Mutating a helical minibinder against a DUF3757 protein

The surface this binder covers combines a run of strands, an adjoining loop bearing a phenylalanine, and a helix with both hydrophobic and charged side chains. It belongs to a DUF3757 domain-containing protein from Alphaproteobacteria. The binder has 94 residues and three helices. The structures and binding effects described here, however plausible, are computed rather than measured.

Target sequence: MLKLLSSATFVTLLALSSPVMANPFFGGPNEASCVTAADASAKQYEHEQKIIWGKMGGSIQEFKQQRYFVSSRGQCLLDVKFKIAQKGRVVTTRYLVDAFERRIYGTFYDVGNSNARPLTCNYGVNFNEAGQCANESEFESVIAQLVN

Starting binder: NKKLYNYMMHLYSAGLANYIAKAAKEAKDADDFEKKLEKYFEILIEELKVAFMKVAREEALPDDTDEERLAEWEKLKKDIEKNFEKILESMFGN

Co-folded model of the target and the binder:
Amino acid sequence: MLKLLSSATFVTLLALSSPVMANPFFGGPNEASCVTAADASAKQYEHEQKIIWGKMGGSIQEFKQQRYFVSSRGQCLLDVKFKIAQKGRVVTTRYLVDAFERRIYGTFYDVGNSNARPLTCNYGVNFNEAGQCANESEFESVIAQLVN
Amino acid sequence: NKKLYNYMMHLYSAGLANYIAKAAKEAKDADDFEKKLEKYFEILIEELKVAFMKVAREEALPDDTDEERLAEWEKLKKDIEKNFEKILESMFGN
């Protein structure tokens, strides 16, 4: 466990992600560093999604992002949402990300079937705060709780 | 155990998203993408096993000094190591 987690942490550090304490002048994260980190993260997600869906025969129809700087905790949270046209359906894939740590806090994946539940709707900051959601509205409620 | 299920579902979903992206960036074509994804999926399963074992140990052995609990844990540990893929299939398959 620790070695695998250290390897994942090591990969994150090699990706030059900033830790929570990103600004040497002021000793902590701020709105400006969150803007920079979120913009870089959103561009990385967009690039990756274009590659993934290109290989799977899909194309991105829509990309939306929303940044949140949570000053009470020094966190930079990024909500990225993609709509993908694939095989006559519109797939929705959405991530809630800690842009400073480059860590996924929540995932949402819906294949666009009108009567089906999303294939994925879950979140977890840690073991004690992990959960499931039933739909995108509940996923949004989880975001709202985490950004306050 | 619902906490463990929720945590494992999250780790699986997040890990899979990361490894799909990694395989897609490294792959030369669709066949290579599938091969790399299969490799990364095996790594992900091992990472999930380690995380599952850590939680299971903490629940079984809150205090390492209990010899009876330690013996029970060693038996459970071996069962988990032997059957982890079945445990995951039972957990996620329905």

Each variant is made from, and compared with, the working design, meaning the best so far. Mutated residues always belong to the binder, and the residues they touch belong to the target.

1. Does Tyr7→Ile + Ser13→Asn strengthen or weaken the complex? In helix 1, Tyr7 rests against Asn126, Phe127 and Ala130, while Ser13 touches Thr107 and hydrogen-bonds to Asn122. The pair is predicted to weaken it greatly, and no reliable binding arrangement emerges. Asparagine may be too bulky for the serine's place, though the two effects cannot be separated.

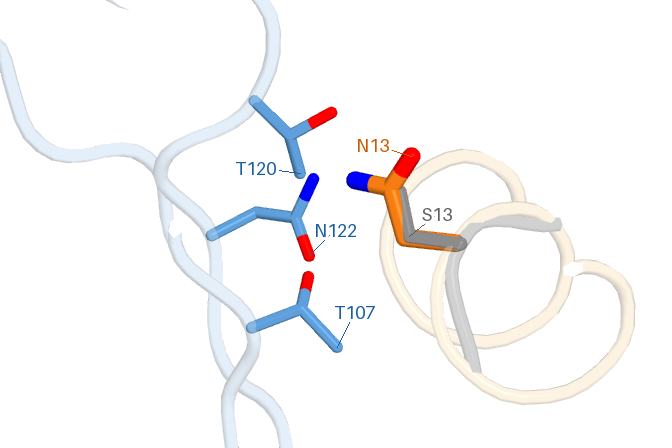
Ser13→Asn overlaid on the earlier pose, with the old side chain gray, the new one orange, and target Thr107, Thr120 and Asn122 blue. Each close-up shows one of several predicted models, with close polar atoms joined by dashes; only those that persist from model to model count as bonds in the text.

2. True or false: Glu46→Asp + Ala51→Glu, at two helix 2 positions without lasting target contact, makes binding less tight? False; predicted binding is much tighter, and this becomes the working design. Neither new residue settles against the target, although binder Ala24 gains a backbone hydrogen bond to target Lys55. The contacts do not explain so large a gain.

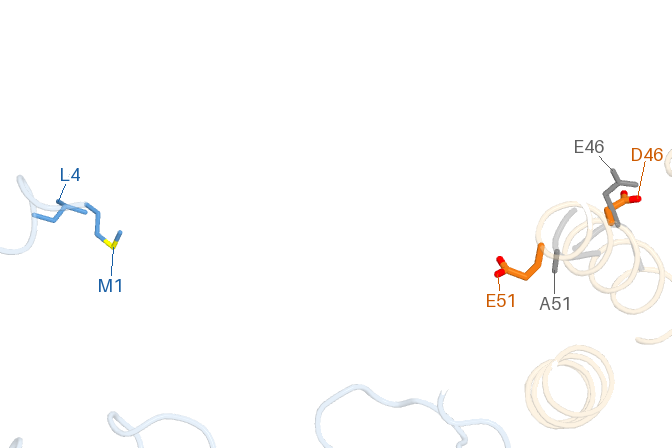
Glu46→Asp + Ala51→Glu, with target Met1 and Leu4.

3. Gain, loss or no change from Tyr7→Leu + Ala30→Glu? Tyr7 lies against the target's Phe127 loop, while Ala30 in helix 2 has no regular partner. A large loss is predicted, with no dependable placement of the binder. A larger, charged residue at position 30 might disturb the binder's own packing, but neither mutation is tested alone.

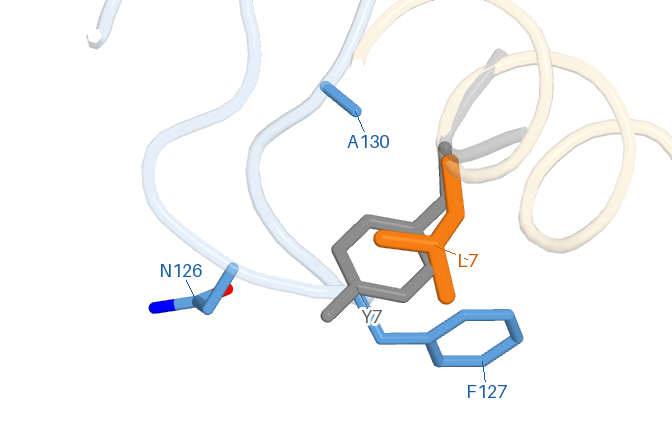
Tyr7→Leu overlaid on the earlier pose, with target Asn126, Phe127 and Ala130.

4. Would Ile20→Leu + Ala21→Val tighten or loosen the grip? These helix 1 residues meet Ile52 and Glu48, respectively. Likely neither, by the prediction. The binder shifts, Leu20 keeps Ile52, Val21 reaches both partners, and binder His10 gains a hydrogen bond to target Asn122. This patch seems to accept modest hydrophobic swaps without rewarding them.

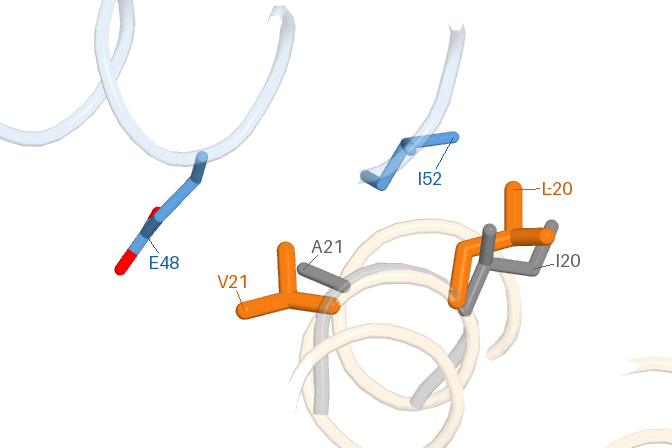
Ile20→Leu + Ala21→Val, with target Glu48 and Ile52.

5. Does Tyr7→Phe + Ile20→Lys, altering contacts with the Phe127 loop and Ile52, strengthen or weaken the complex? It is predicted to do neither. In a shifted pose, Phe7 keeps the tyrosine's partners, Lys20 only grazes Ile52, and binder Asn6 gains a hydrogen bond to the backbone of target Ala130. The tyrosine hydroxyl and close packing at position 20 both appear dispensable here.

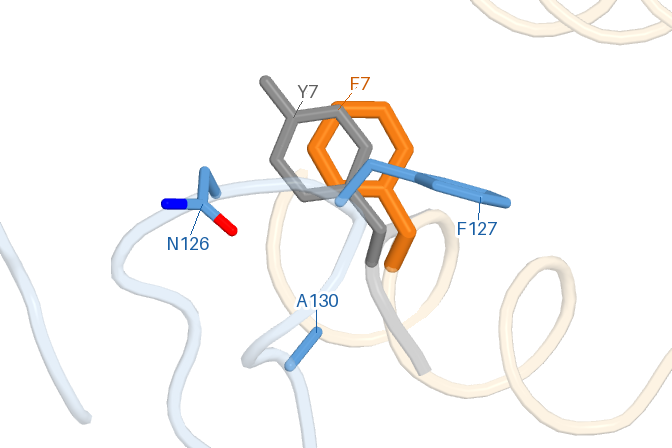
Tyr7→Phe, with target Asn126, Phe127 and Ala130.

6. True or false: the Asn6→Gln + Ile20→Asp variant binds less tightly than the working design? Asn6 in helix 1 sits against Ala130 and Gly131, and Ile20 against Ile52. True, predicted binding is weaker. Gln6 retains only Gly131, and Asp20 scarcely reaches Ile52. Binder Lys3 loses its hydrogen bond to target Asn128, and binder Tyr5 and His10 lose packing against Gln132 and Ile104. The longer glutamine may fit poorly, or aspartate may be unwelcome beside a hydrophobic partner.

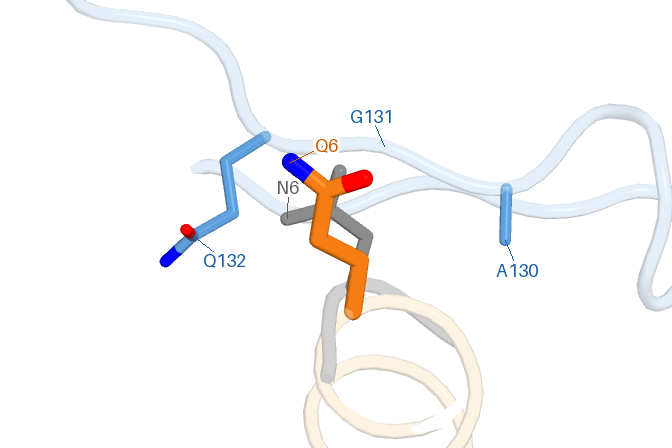
Asn6→Gln, with the old binder overlaid on the new pose beside target Ala130, Gly131 and Gln132.

7. Gain, loss or no change from Asn6→Lys + Ala17→Pro? Asn6 contacts Ala130 and Gly131, and Ala17 leans on Tyr95. The computed result is a large loss, without a trustworthy pose. Proline lacks the backbone hydrogen-bond donor a helix needs and probably distorts helix 1, though lysine may also contribute.

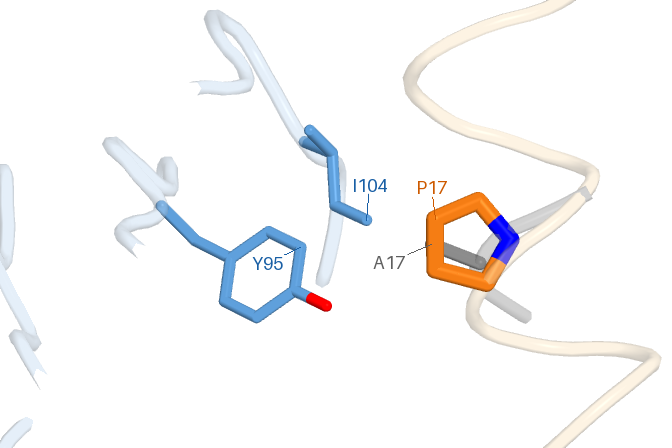
Ala17→Pro overlaid on the earlier pose, with target Tyr95 and Ile104.

8. Would Asn6→Ala + Ser13→Thr tighten or loosen the grip? Asn6 meets Ala130 and Gly131, while Ser13 touches Thr107 and hydrogen-bonds to Asn122. The modelled grip loosens sharply. Ala6 keeps both partners, and Thr13 touches Thr120 and hydrogen-bonds to Thr107 and Asn122. However, the binder shifts, and its His10 loses both its packing against target Ile104 and its hydrogen bond to that residue's backbone. Good local contacts may come at the cost of the helix's overall seating.

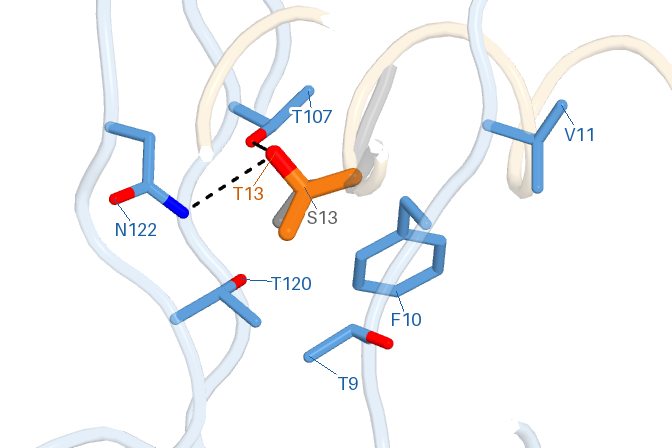
Ser13→Thr, with the old binder overlaid on the new pose beside target Thr107, Thr120 and Asn122.

9. Does Asn6→Ser + Ala21→Val strengthen or weaken the complex? Asn6 lies on Ala130 and Gly131, and Ala21 on Glu48. It is expected to weaken it greatly, and no convincing pose is found. Because Val21 is tolerated in variant 4, albeit with a different companion mutation, losing Asn6 is the likelier cause.

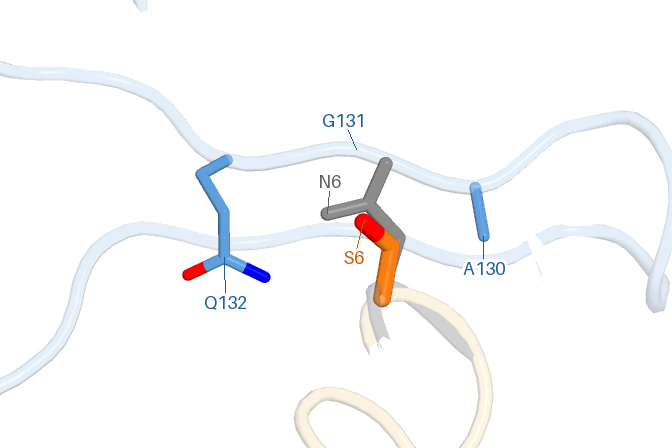
Asn6→Ser overlaid on the earlier pose, with target Ala130, Gly131 and Gln132.

10. True or false: Tyr7→Leu + Asp64→Leu makes binding less tight? Tyr7 touches Asn126, Phe127 and Ala130, while Asp64, in a loop, has no stable target contact. False; predicted binding is far tighter, and both mutations join the working design. Leu7 keeps Phe127 and Ala130, and Leu64 finds no partner. As the pose shifts, binder Ser13 gains a hydrogen bond to target Thr107, and binder Phe33 and Glu59 reach Ile52 and Phe127, while binder Leu4, Tyr5 and His10 give up some packing. This reseating may explain the gain. Leu7 also appears in the much weaker variant 3, so its companion mutation evidently matters.

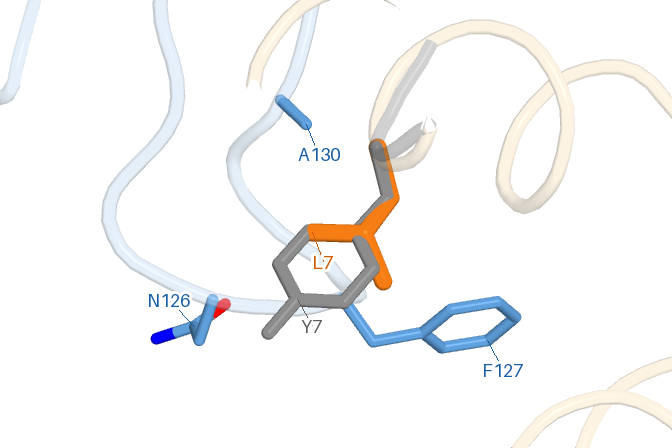
Tyr7→Leu, with target Asn126, Phe127 and Ala130.

11. Gain, loss or no change from Leu4→Ile + Tyr19→His in helix 1? Leu4 now only brushes Phe127, and Tyr19 has no lasting partner. Essentially no change is predicted. Ile4 and His19 repeat that pattern, suggesting that both positions are peripheral.

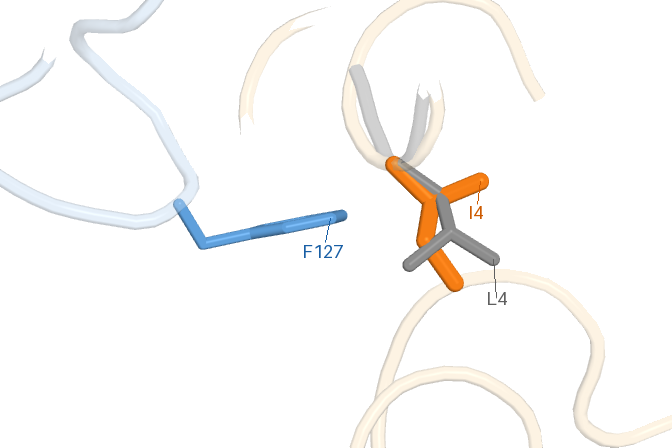
Leu4→Ile, with target Phe127.

12. Would Tyr5→Gly + Glu47→Tyr tighten or loosen the grip? Tyr5 in helix 1 grazes Gln132, and Glu47 in helix 2 makes no consistent contact. Probably neither, as modelled. Neither replacement engages the target. Binder Asn6 gains a hydrogen bond to target Gln132, while binder Ser13 and Met91 lose theirs to Thr107 and Lys87, so small changes may cancel.

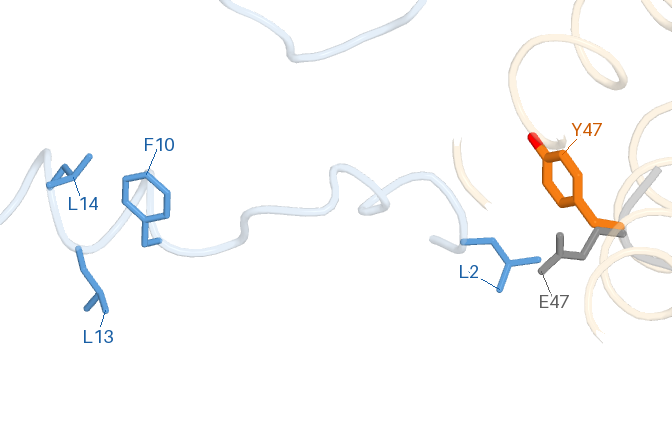
Glu47→Tyr, with target Leu2, Phe10, Leu13 and Leu14.

13. Does Lys25→Tyr + Lys54→Arg strengthen or weaken the complex? Lys25 in helix 1 forms a salt bridge with Glu48, and Lys54 in helix 2 has no regular partner. The prediction is that it does neither. Tyr25 lies against His47, Glu48 and Ile51, while Arg54 stays unengaged. Broader aromatic packing may compensate for the lost charge pair.

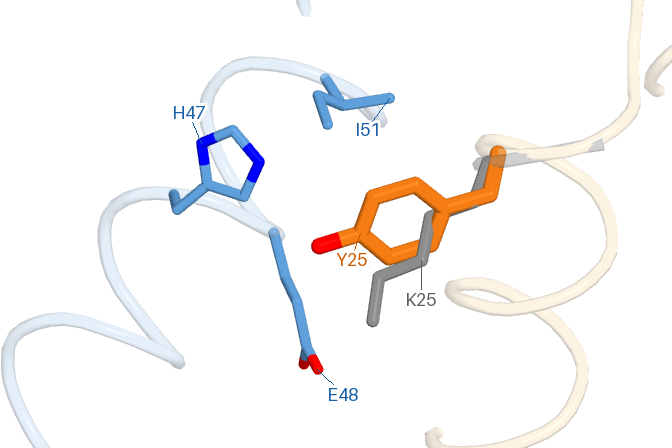
Lys25→Tyr, with target His47, Glu48 and Ile51.

14. True or false: Ala71→Glu + Asn94→Asp makes binding less tight? Ala71 in helix 3 has no stable contact, and the terminal Asn94 just reaches Lys87. False; predicted binding is roughly equal. Glu71 gains no partner and Asp94 still only skims Lys87, perhaps because the chain end is too mobile to hold a salt bridge.

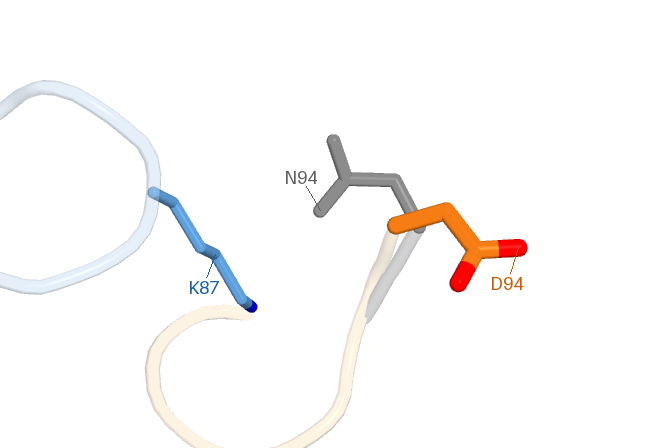
Asn94→Asp, with target Lys87.

15. Gain, loss or no change from Ala24→Gly + Ile87→Tyr? Ala24 in helix 1 touches Ile52 and makes a backbone hydrogen bond to Lys55, while Ile87 in helix 3 rests on Leu119. No real change is computed. Gly24 loses Ile52 but keeps the bond, which needs no side chain, and Tyr87 moves to Tyr109 and Thr120. The new packing may offset the losses, which include binder Phe33's contact with target Lys55.

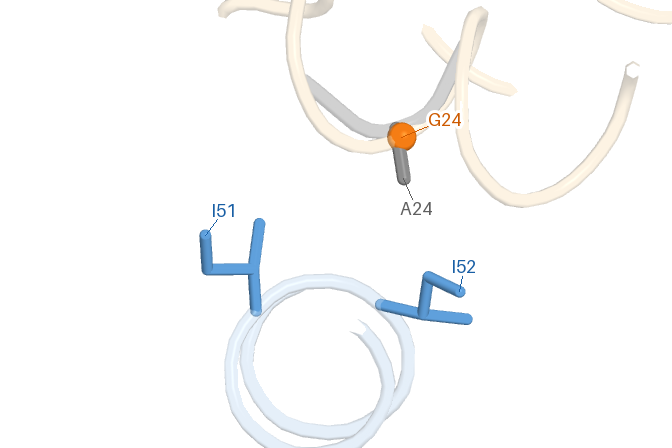
Ala24→Gly, with target Ile51 and Ile52.

16. Would Leu4→Asn + Asn94→Leu, replacing residues that lightly touch Phe127 and Lys87, tighten or loosen the grip? Likely neither, the prediction says. Asn4 still brushes Phe127, and Leu94 settles against Met56. That hydrophobic contact may be cancelled out as binder Ser90 and Met91 lose backbone hydrogen bonds to target Lys87 and binder Phe33 leaves Lys55.

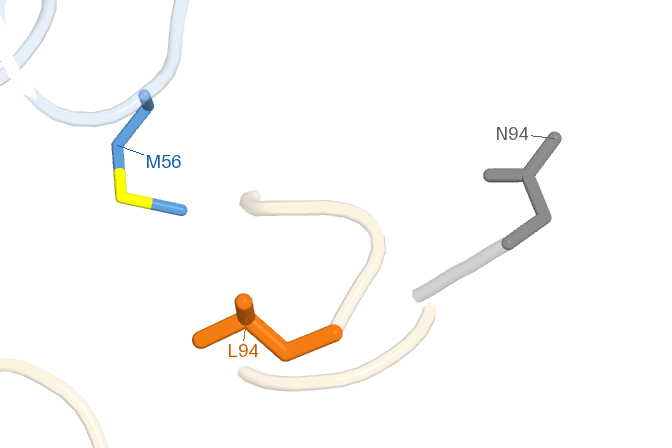
Asn94→Leu, with the old binder overlaid on the new pose beside target Met56.

The best design overall is variant 10, which carries Tyr7→Leu + Glu46→Asp + Ala51→Glu + Asp64→Leu and is predicted to bind far more tightly than the starting binder.

Final binder: NKKLYNLMMHLYSAGLANYIAKAAKEAKDADDFEKKLEKYFEILIDELKVEFMKVAREEALPDLTDEERLAEWEKLKKDIEKNFEKILESMFGN

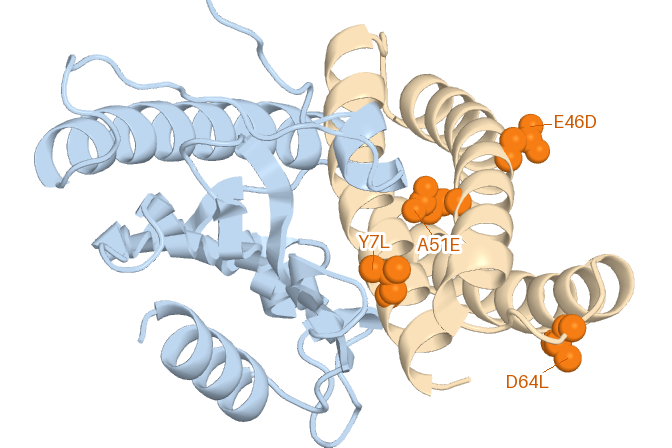
The whole final complex, with the target pale blue, the binder pale orange, and side chains that differ from the start as orange spheres.

The predictions favor a binder whose first helix lies closely along the target's strands. Binder Asn6 meets Ala130 and Gly131, His10 hydrogen-bonds to the backbone of target Ile104 and Gly124, and a small, polar Ser13 bonds to target Thr107 and Asn122. Compact alanines at binder positions 14 and 17 complete this face. Target Phe127 is surrounded by binder Lys3, Leu7, Val55, Glu59 and Ala60, with position 7 taking leucine or an aromatic ring depending on context.

The target's Ile52 and Met56 patch receives hydrophobic side chains from binder Ile20, Phe33, Met91 and Phe92, while the binder's tail offers backbone hydrogen bonds to target Lys87. Several of these binder residues, including His10 and Phe33, are never mutated, so their importance is inferred from structure alone. Binder positions 4, 5, 24, 25, 87 and 94 appear tolerant.

The predictions argue against replacing Asn6, enlarging Ser13, putting proline in helix 1, or placing acidic residues at positions 20 and 30, although each warning rests on paired mutations. They also favor exploring beyond the contact surface, since three of the four retained mutations have no lasting contact with the target.